# Tuning an antibody against an archaeal SCP2 domain-containing protein

The target is an archaeal SCP2 domain-containing protein: MVHELQDLNKWTEYIERLTKEFHDLPEVPPILASIEPTLFQYNLTDHPELNFWHAFNKNGIRGGMGENTEDKDFIKLIHKADFEVVRKVFSGEQNPVEATMAGIYVVEGDMAKLMACTPLLPLQVKAHEKVI

The starting antibody Fv, numbered sequentially along each chain: VH: QVQLQQSDAELVKPGASVKISCKASGYPFTIFSMHWVKQKPEQGLEWIGYISPLFDRTKYNEKFKGKATLTADKSSSTAYMQLNSLTSEDSAVYFCKMSFQDYWGQGTTLTVSS VL: DIVMTQSQKFMSTSLGNRVSVTCKASQNILGGLAWFQQKPGQSPKTLIYSASKRASGVPDRFTGSGSGTDFTLTINNVQSEDLAEYFCQQAYDAPYTFGGGTKLEIK

Predicted complex (target, then binder):
């Protein structure tokens, strides 16, 4: 079954609205102050046309579609998974740490830096709840 | 060292409810989901559901919706499963397991007997 | 629901032999497969996660292979303590279903 968000226009709108709500959460700034500038590149292995990214630094959360090639000084963590797995991560239906250990989600990059970002995970789900 | 300590075996009557506990130690309880599994004698394993303290979410196998209720107490690092309206079909060993898939509780035997 | 099939319910072998336990998923589950060992009267113990990664403390004579729909647990140089039942479980999508199990006997 194909999820309704598995469409470039709908997914783009979702990512834009989610990123804004994520950025605006009052719990976010203290967490961003405690981590290094970090880029999450999401490469959707079965739907690369839906690839997207989030960039985190002390000024907030930015996002966009496709590949981010501009934030070269950011720690880059490349997330690789099927669209449905990533969708479930954002909805809170799938814990990405568990998905990695399960063998359905791959992160390329520094795992210590990835783990430093785990406090953002429940806030990402909270942002999702504000969009839906 | 990761440990999952479950509550003691239960002998209960049909129609009753039971609440099984699973106390976790040795890992960050709030980051990882706790799963519950049913095993009847000489039968396979059935996944019941999980609770995610990280996301404050539960997910149930449809077969167990209405039968099982999963909760967690973050302050005591303890997960709970309540089983309702017990029948002889609920007699089984019940396990908690960490979502890492490395660690299982010792199991809690539930016997439903008239 | 994803159906996990372990086609052999019973297997017999001799000490020192090599055995393979198979598990087939009803759909592509990528590498989302774990293997468990359960001895009589005990809780299951994780052997393999992520299709091929050994859990802590598991001897290297246990190996996992496969991806997609077809997975294999191989036990090299079978030891007497390997007398157990072996289960696979998919970790791709809820409900996280188990295979029916394979009981290994040593002649």
């Amino acid at each position: 079954m194909v999820h309704e968000l598995q469409d470039l226009n709908k997914w783009t709108e979702y990512i834009e609205r989610l990123t804004k709500e994520f950025h605006d959460l009052p719990e976010v700034p203290p967490i961003l102050a405690s981590i290094e500038p970090t880029l999450f590149q999401y490469n959707l292995t079965d739907h690369p046309e839906l690839n997207f990214w989030h960039a985190f630094n002390k000024n907030g959360i930015r996002g966009g579609m496709g590949e981010n090639t501009e934030d070269k000084d950011f720690i880059k963590l490349i997330h690789k998974a099927d669209f449905e797995v990533v969708r479930k991560v954002f909805s809170g239906e799938q814990n990405p740490v568990e998905a990695t250990m399960a063998g359905i989600y791959v992160v390329e990059g520094d795992m210590a830096k990835l783990m430093a970002c785990t406090p953002l995970l429940p806030l990402q789900v909270k942002a999702h709840e504000k969009v839906i | 060292q990761v440990q999952l300590q479950q509550s003691d075996a239960e002998l209960v009557k049909p129609g009753a409810s039971v609440k099984i506990s699973c106390k976790a130690s040795g890992y960050p309880f709030t980051i990882f989901s706790m799963h519950w599994v049913k095993q009847k004698p000489e039968q396979g394993l059935e996944w019941i559901g999980y609770i995610s303290p990280l996301f404050d979410r539960t997910k149930y196998n449809e077969k167990f919706k209405g039968k099982a209720t999963l909760t967690a107490d973050k302050s005591s690092s303890t997960a709970y499963m309540q089983l309702n309206s017990l029948t002889s079909e609920d007699s089984a060993v019940y396990f908690c397991k960490m979502s890492f898939q490395d660690y299982w509780g010792q199991g809690t035997t539930l016997t439903v007997s008239s | 629901d994803i159906v996990m099939t372990q086609s052999q319910k019973f297997m017999s072998t001799s000490l020192g032999n090599r055995v393979s336990v198979t598990c087939k998923a009803s759909q592509n589950i990528l590498g989302g497969l774990a293997w468990f060992q359960q001895k009589p009267g005990q809780s299951p113990k994780t052997l393999i996660y992520s299709a091929s990664k050994r859990a802590s403390g598991v001897p290297d004579r246990f190996t996992g292979s496969g991806s997609g729909t077809d997975f294999t647990l191989t036990i090299n140089n079978v030891q007497s303590e390997d007398l157990a039942e072996y289960f696979c479980q998919q970790a791709y999508d809820a409900p996280y279903t188990f295979g029916g199990g394979t009981k290994l006997e040593i002649k």

All structures and binding effects here are a prediction model's best guesses, not measurements.

## 1. Heavy-chain I31L and S52N

Heavy-chain Ile31 hydrogen bonds through its backbone to target Asn95, while Ser52 has no stable contact. Mutating both is expected to reduce affinity sharply. Leu31 keeps the bond, Asn52 only grazes Asn95, and contacts even appear elsewhere, so the interface does not explain the loss.

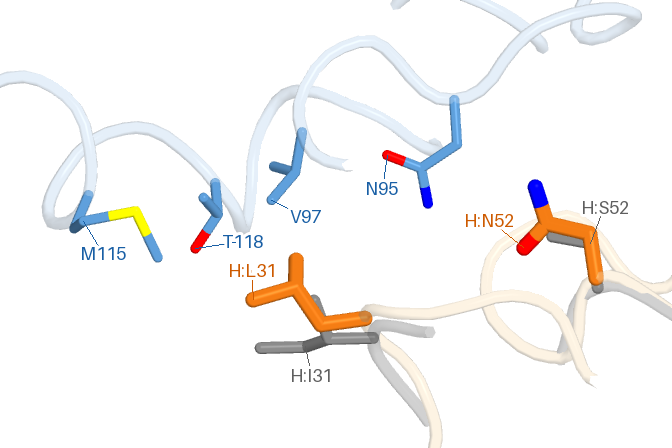
Heavy-chain I31L and S52N, old side chains gray and new ones orange, with target Asn95, Val97, Met115 and Thr118 in blue. In every panel, a dashed line is a polar contact in that particular model; the description keeps to bonds found in a majority of the models.

## 2. Heavy-chain S33N

Heavy-chain Ser33 hydrogen bonds to target Glu98 through both backbone and side chain. With asparagine here, computed binding goes up, and this mutant becomes the template for further mutations.

Asn33 bonds to both Asn95 and Glu98 of the target. Heavy-chain His35 and Phe100 also engage Glu98, though light-chain Gly31 loses its backbone bond to target Gly103. The longer amide probably helps by bridging polar neighbors that serine cannot span.

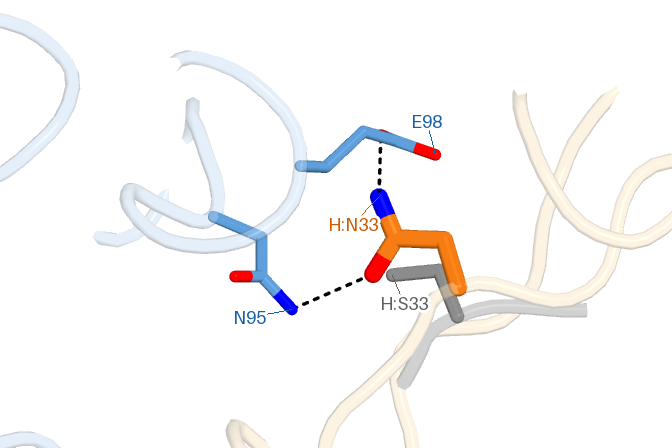
Heavy-chain S33N with target Asn95 and Glu98.

## 3. Heavy-chain L54Y and light-chain Y49L

Heavy-chain Leu54 rests against target Pro122, and light-chain Tyr49 against target Met101. Computed binding falls steeply for this mutant. Tyr54 adds a hydrogen bond to the target's Thr118 backbone, but Leu49 scarcely reaches Met101, and heavy-chain Ile31 and Phe55 each lose some packing. The larger ring may displace its neighbors, or uncovering Met101 may be costly.

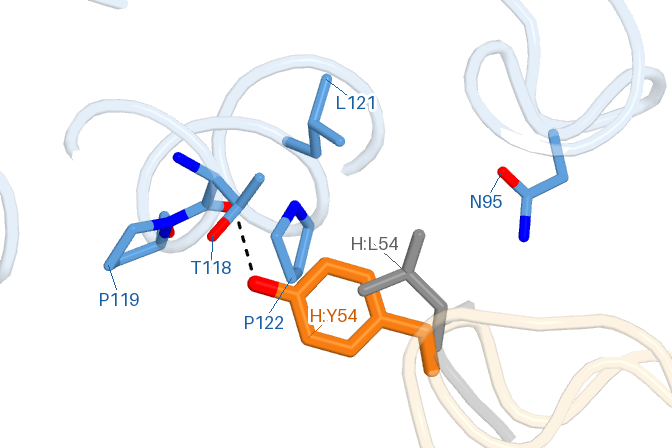
Heavy-chain L54Y with target Thr118, Leu121 and Pro122.

## 4. Heavy-chain L54Q and light-chain L30I

Both leucines make nonpolar contacts, heavy-chain Leu54 with target Pro122 and light-chain Leu30 with target Ile104. Replacing them is expected to reduce affinity greatly. Gln54 stays on Pro122, Ile30 shifts to target Asp82, and heavy-chain Phe55 loses target Gly92 and Pro96. Each new pairing sets a polar group against a nonpolar one, plausibly a poorer match.

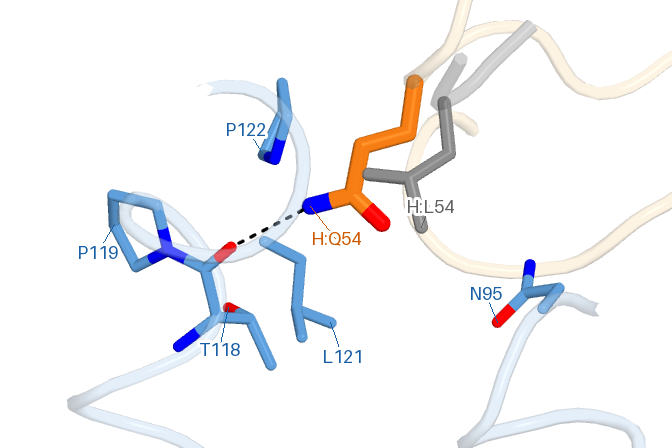
Heavy-chain L54Q with target Thr118, Leu121 and Pro122.

## 5. Heavy-chain H35K and S99Y

Heavy-chain His35 hydrogen bonds to target Glu98, and Ser99 sits against the same glutamate. Computed binding goes down markedly. Lys35 forms a salt bridge with Glu98 and Tyr99 reaches target Met101 and Ala102, but heavy-chain Asn33 trades its side-chain bond to Glu98 for a backbone one, and Phe100 loses its packing. The new contacts seem to disrupt a better arrangement.

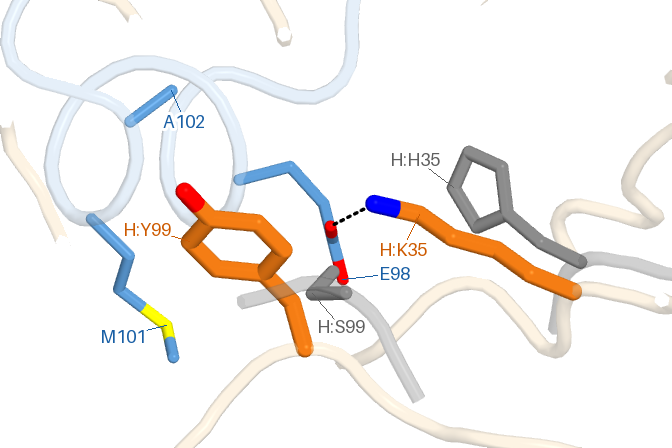
Heavy-chain H35K and S99Y with target Glu98, Met101 and Ala102.

## 6. Light-chain L33A

Light-chain Leu33 only brushes target Ala102. Trimming it leaves predicted affinity essentially unchanged, so the template keeps leucine. Alanine makes the same faint contact, suggesting that this side chain contributes little to the interface.

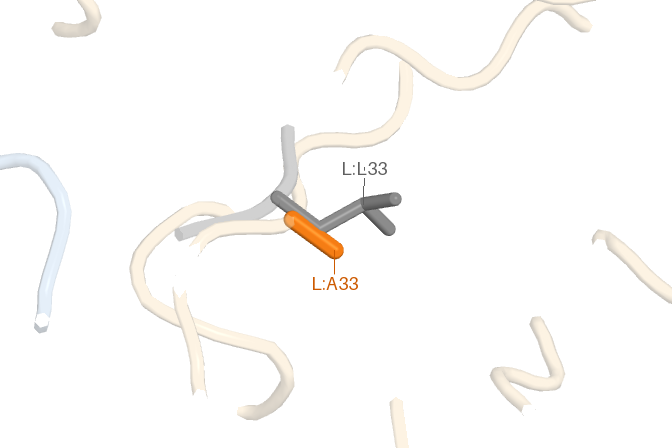
Light-chain L33A, with no target residue close enough to draw.

## 7. Heavy-chain Y50R and S99R

Heavy-chain Tyr50 hydrogen bonds to the backbone of target Glu93, and Ser99 lies against target Glu98. The arginine pair is expected to reduce affinity. Arg50 preserves the bond, but Arg99 hardly meets the target, and heavy-chain Phe100 leaves target Ala102. Neither arginine finds a salt bridge, so their bulk and charge probably go unrewarded.

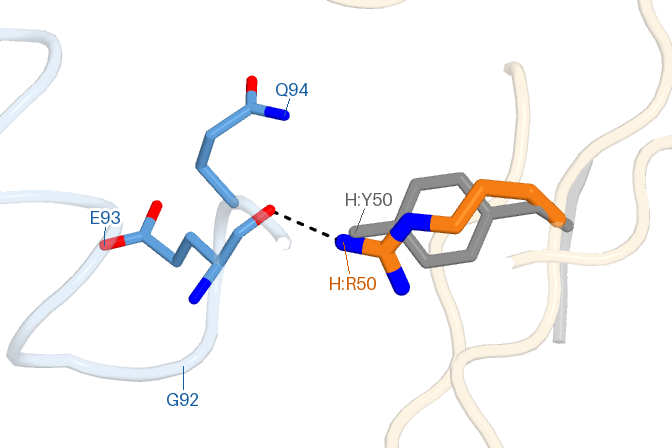
Heavy-chain Y50R with target Gly92, Glu93 and Gln94.

## 8. Heavy-chain H35R and F55I

Heavy-chain His35 bonds to target Glu98, while Phe55 nestles among target Gly92, Asn95, Pro96, Leu121, Pro122 and Val125. Computed binding plunges, and the antibody can no longer be placed reliably. Isoleucine may underfill the ring's site, or arginine may crowd Glu98.

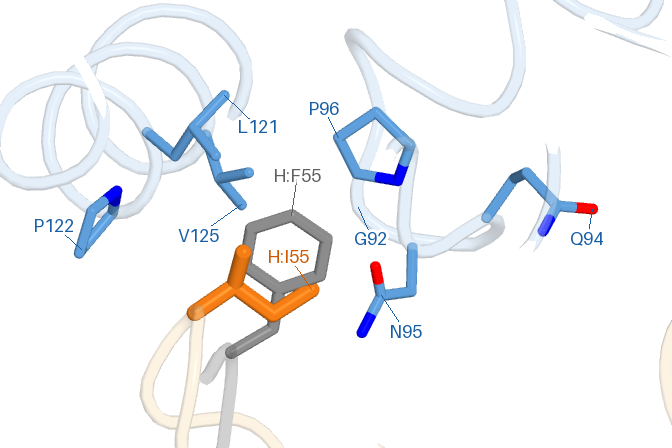
Heavy-chain F55I with target Gly92, Pro96, Leu121, Pro122 and Val125.

## 9. Heavy-chain F100I and light-chain Y96R

Heavy-chain Phe100 covers target Glu98 and Ala102, and light-chain Tyr96 skims target Gln94. With both mutations, computed binding goes down. Ile100 contacts target Met101 instead, and Arg96 forms a salt bridge with Glu98. That charge pair may not repay the lost aromatic packing.

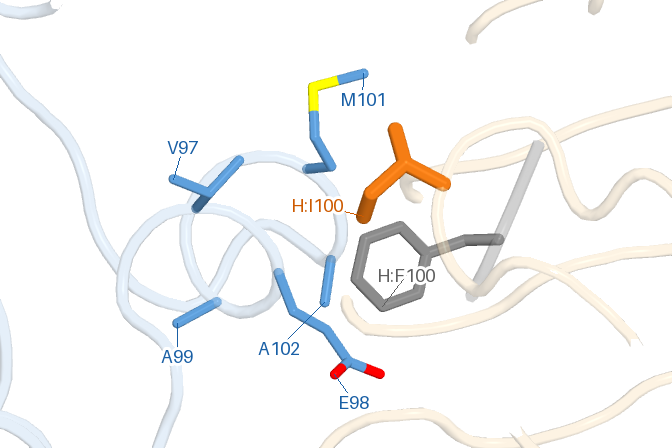
Heavy-chain F100I with target Glu98, Met101 and Ala102.

## 10. Heavy-chain F55D and light-chain G31E

Heavy-chain Phe55 occupies the largely nonpolar patch around target Pro96 and Leu121, while light-chain Gly31 lightly meets target Ala102 and Gly103. These acidic substitutions are expected to reduce affinity severely, and no trustworthy binding geometry emerges. Burying aspartate in that patch is a likely penalty, though Glu31 could contribute.

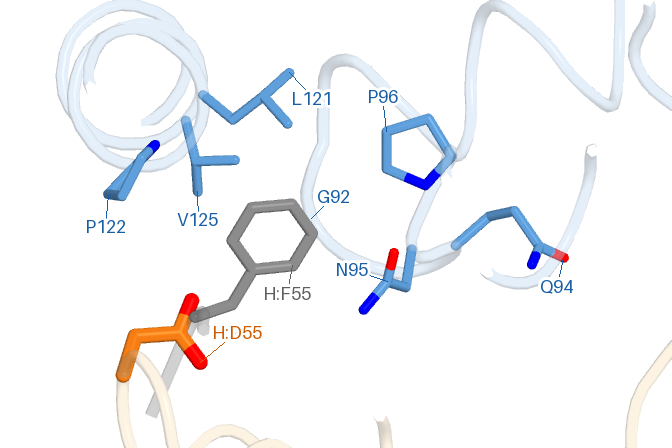
Heavy-chain F55D laid onto the template's pose, with target Pro96, Leu121, Pro122 and Val125.

## 11. Heavy-chain F32Y and light-chain G32A

Heavy-chain Phe32 leans on target Val97 and Met101, and light-chain Gly32 sits at the edge of target Ala102, Gly103 and Ile104. The pair is expected to enhance affinity, and both mutations join the template.

Tyr32 keeps the same partners, Ala32 remains in faint contact, and light-chain Leu30 loses target Ile104. These contacts do not explain the gain, although alanine might stiffen its loop.

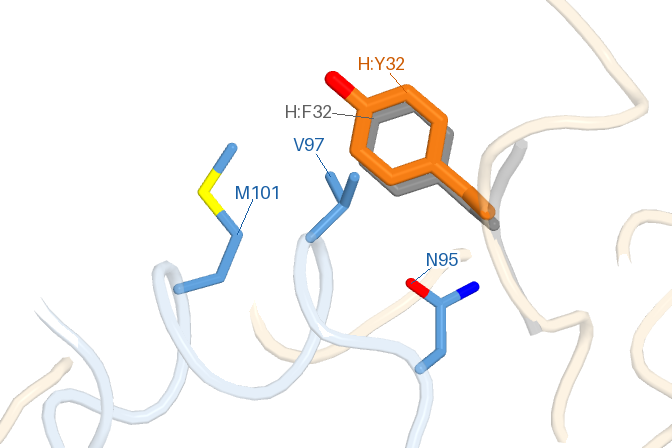
Heavy-chain F32Y with target Asn95, Val97 and Met101.

## 12. Heavy-chain S52N and light-chain G31K

Heavy-chain Ser52 just reaches target Asn95, as light-chain Gly31 does target Ala102. Computed binding drops a long way. The new residues remain equally peripheral, but heavy-chain Ile31 loses target Val97 and Phe55 loses target Pro96. Enlarging either small residue may nudge useful contacts out of place.

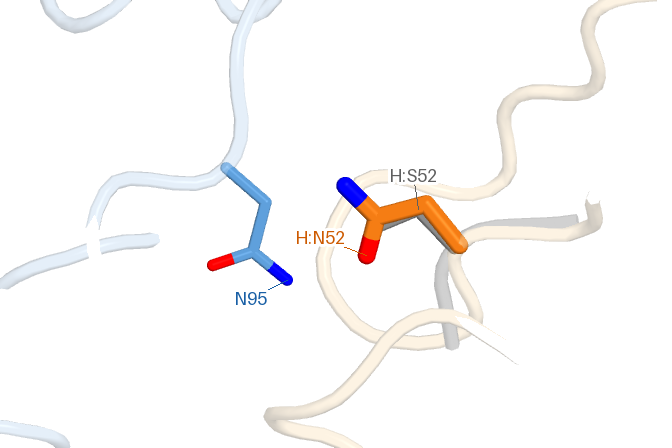
Heavy-chain S52N with target Asn95.

## 13. Heavy-chain P53L and T58I

Neither Pro53 nor Thr58 of the heavy chain makes lasting contact with the target. Computed binding goes up, and this mutant becomes the template. The replacements also stay clear of the target, so contacts offer no explanation. They might adjust the loop that presents heavy-chain Leu54, Phe55 and Arg57.

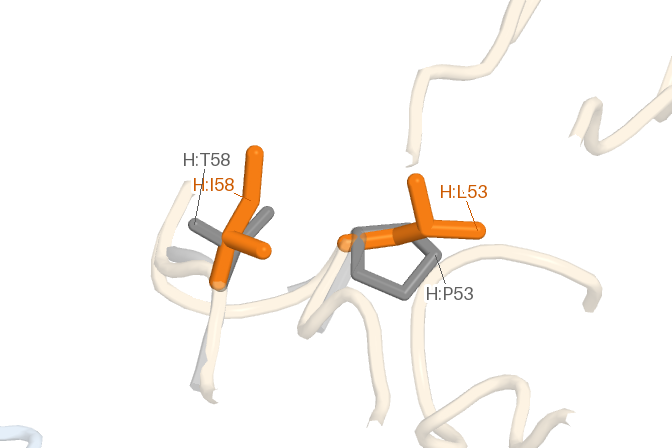
Heavy-chain P53L and T58I, with no target residue close enough to draw.

## 14. Heavy-chain I31V

Heavy-chain Ile31 touches target Val97 and Thr118, and its backbone bonds to target Asn95. Predicted affinity holds about level, and the template retains isoleucine. Valine preserves the bond and the Val97 contact, so reaching Thr118 appears dispensable.

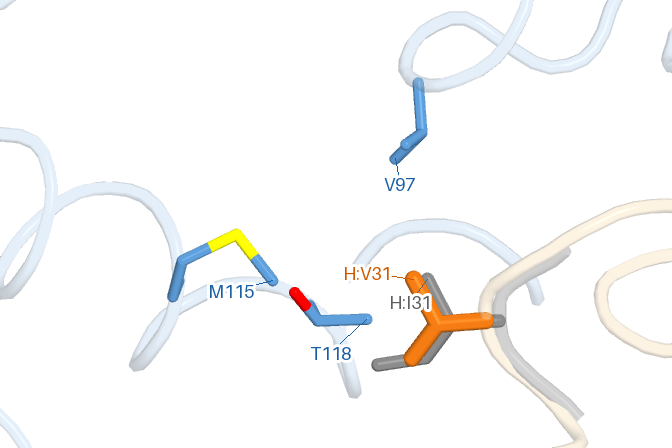
Heavy-chain I31V with target Val97, Met115 and Thr118.

## 15. Heavy-chain I31H and light-chain A32K

Heavy-chain Ile31 lies against target Val97 and Thr118, and light-chain Ala32 now rests on target Ala102. This mutant is expected to reduce affinity. His31 exchanges Thr118 for target Met115, and Lys32 bonds to target Gln94. Meanwhile, heavy-chain Asn33 and His35 lose their side-chain bonds to target Glu98, which probably outweighs the additions.

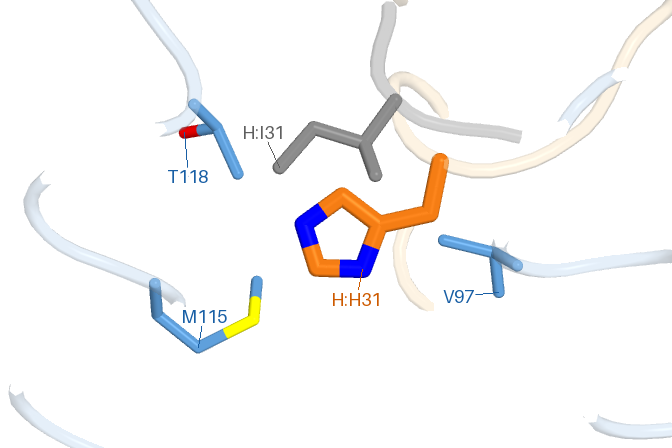
Heavy-chain I31H with target Val97, Met115 and Thr118.

## 16. Heavy-chain H35I and S52N

Heavy-chain His35 both touches and hydrogen bonds to target Glu98, while Ser52 grazes target Asn95. Computed binding goes down. Ile35 has no consistent contact, Asn52 adds little, and heavy-chain Tyr32 loses target Met101. Giving up the Glu98 bond is a plausible cause, but Asn52 may share the blame.

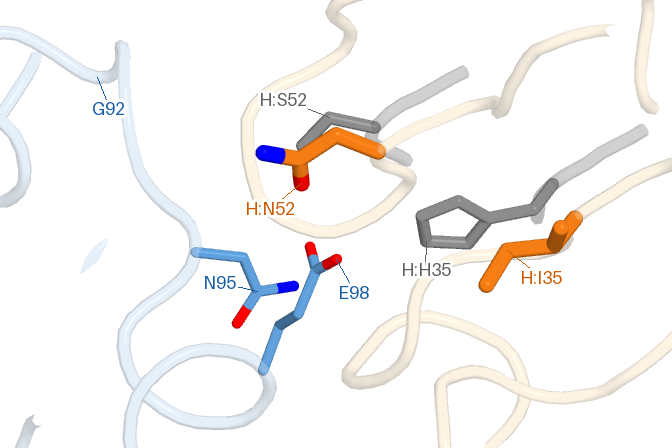
Heavy-chain H35I and S52N with target Gly92, Asn95 and Glu98.

## 17. Heavy-chain N33W and light-chain Y96K

Heavy-chain Asn33 bridges target Asn95 and Glu98, and light-chain Tyr96 has only a glancing contact with target Gln94. Predicted affinity falls heavily, leaving no dependable model of the complex. Tryptophan is probably too bulky and cannot reproduce the amide's bonds, though the lysine's effect cannot be separated out.

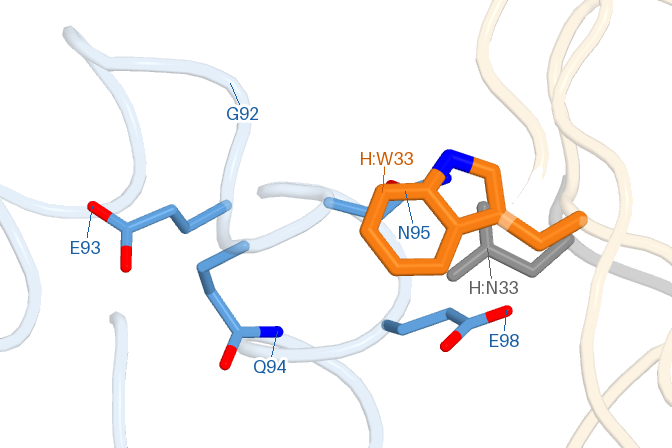
Heavy-chain N33W with target Gln94, Asn95 and Glu98.

## What this target wants from a binder

The best design is mutant 13, carrying heavy-chain F32Y, S33N, P53L and T58I plus light-chain G32A. Its computed binding is far better than the starting antibody's.

Its sequence: VH: QVQLQQSDAELVKPGASVKISCKASGYPFTIYNMHWVKQKPEQGLEWIGYISLLFDRIKYNEKFKGKATLTADKSSSTAYMQLNSLTSEDSAVYFCKMSFQDYWGQGTTLTVSS VL: DIVMTQSQKFMSTSLGNRVSVTCKASQNILGALAWFQQKPGQSPKTLIYSASKRASGVPDRFTGSGSGTDFTLTINNVQSEDLAEYFCQQAYDAPYTFGGGTKLEIK

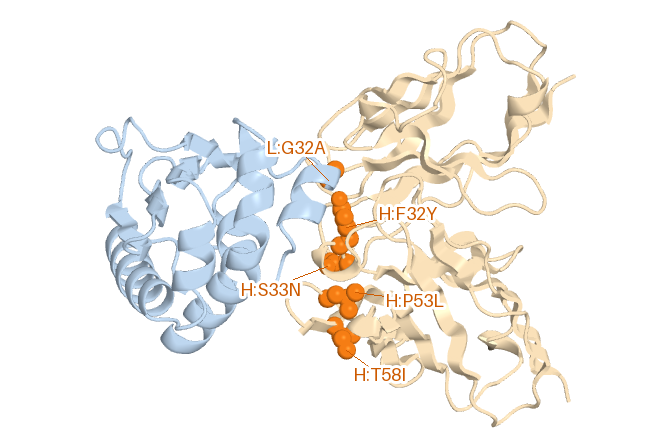
The final complex, target pale blue and antibody pale orange, with side chains that differ from the start as orange spheres.

The predictions favor moderately sized hydrogen-bonding side chains around target Asn95 and Glu98. Heavy-chain Asn33 engages both and His35 supports it at Glu98. S33N is the only gain traceable to a single mutation.

Around this polar center, they favor aromatic and nonpolar packing. In the heavy chain, Leu54 and the Phe55 ring cover the target's Leu121 and Pro122, isoleucine or valine at position 31 meets target Val97, Tyr32 spans target Val97 and Met101, and Phe100 covers target Ala102. Light-chain Ala32 and Ala91 add small contacts with that alanine.

The preferred model also keeps heavy-chain Tyr50 bonded to the target's Glu93 backbone, and salt bridges from heavy-chain Arg57 to target Glu129 and from light-chain Asp93 to target Lys88. Loop positions without contacts, such as heavy-chain 53 and 58, are worth exploring too.

The predictions disfavor extra positive charge around target Glu98, even when a salt bridge forms. They also disfavor replacing heavy-chain Leu54, Phe55 or Phe100, and enlarging heavy-chain Asn33, Ser52 or Ser99. These warnings all come from paired mutations, so the cost of each individual change remains uncertain.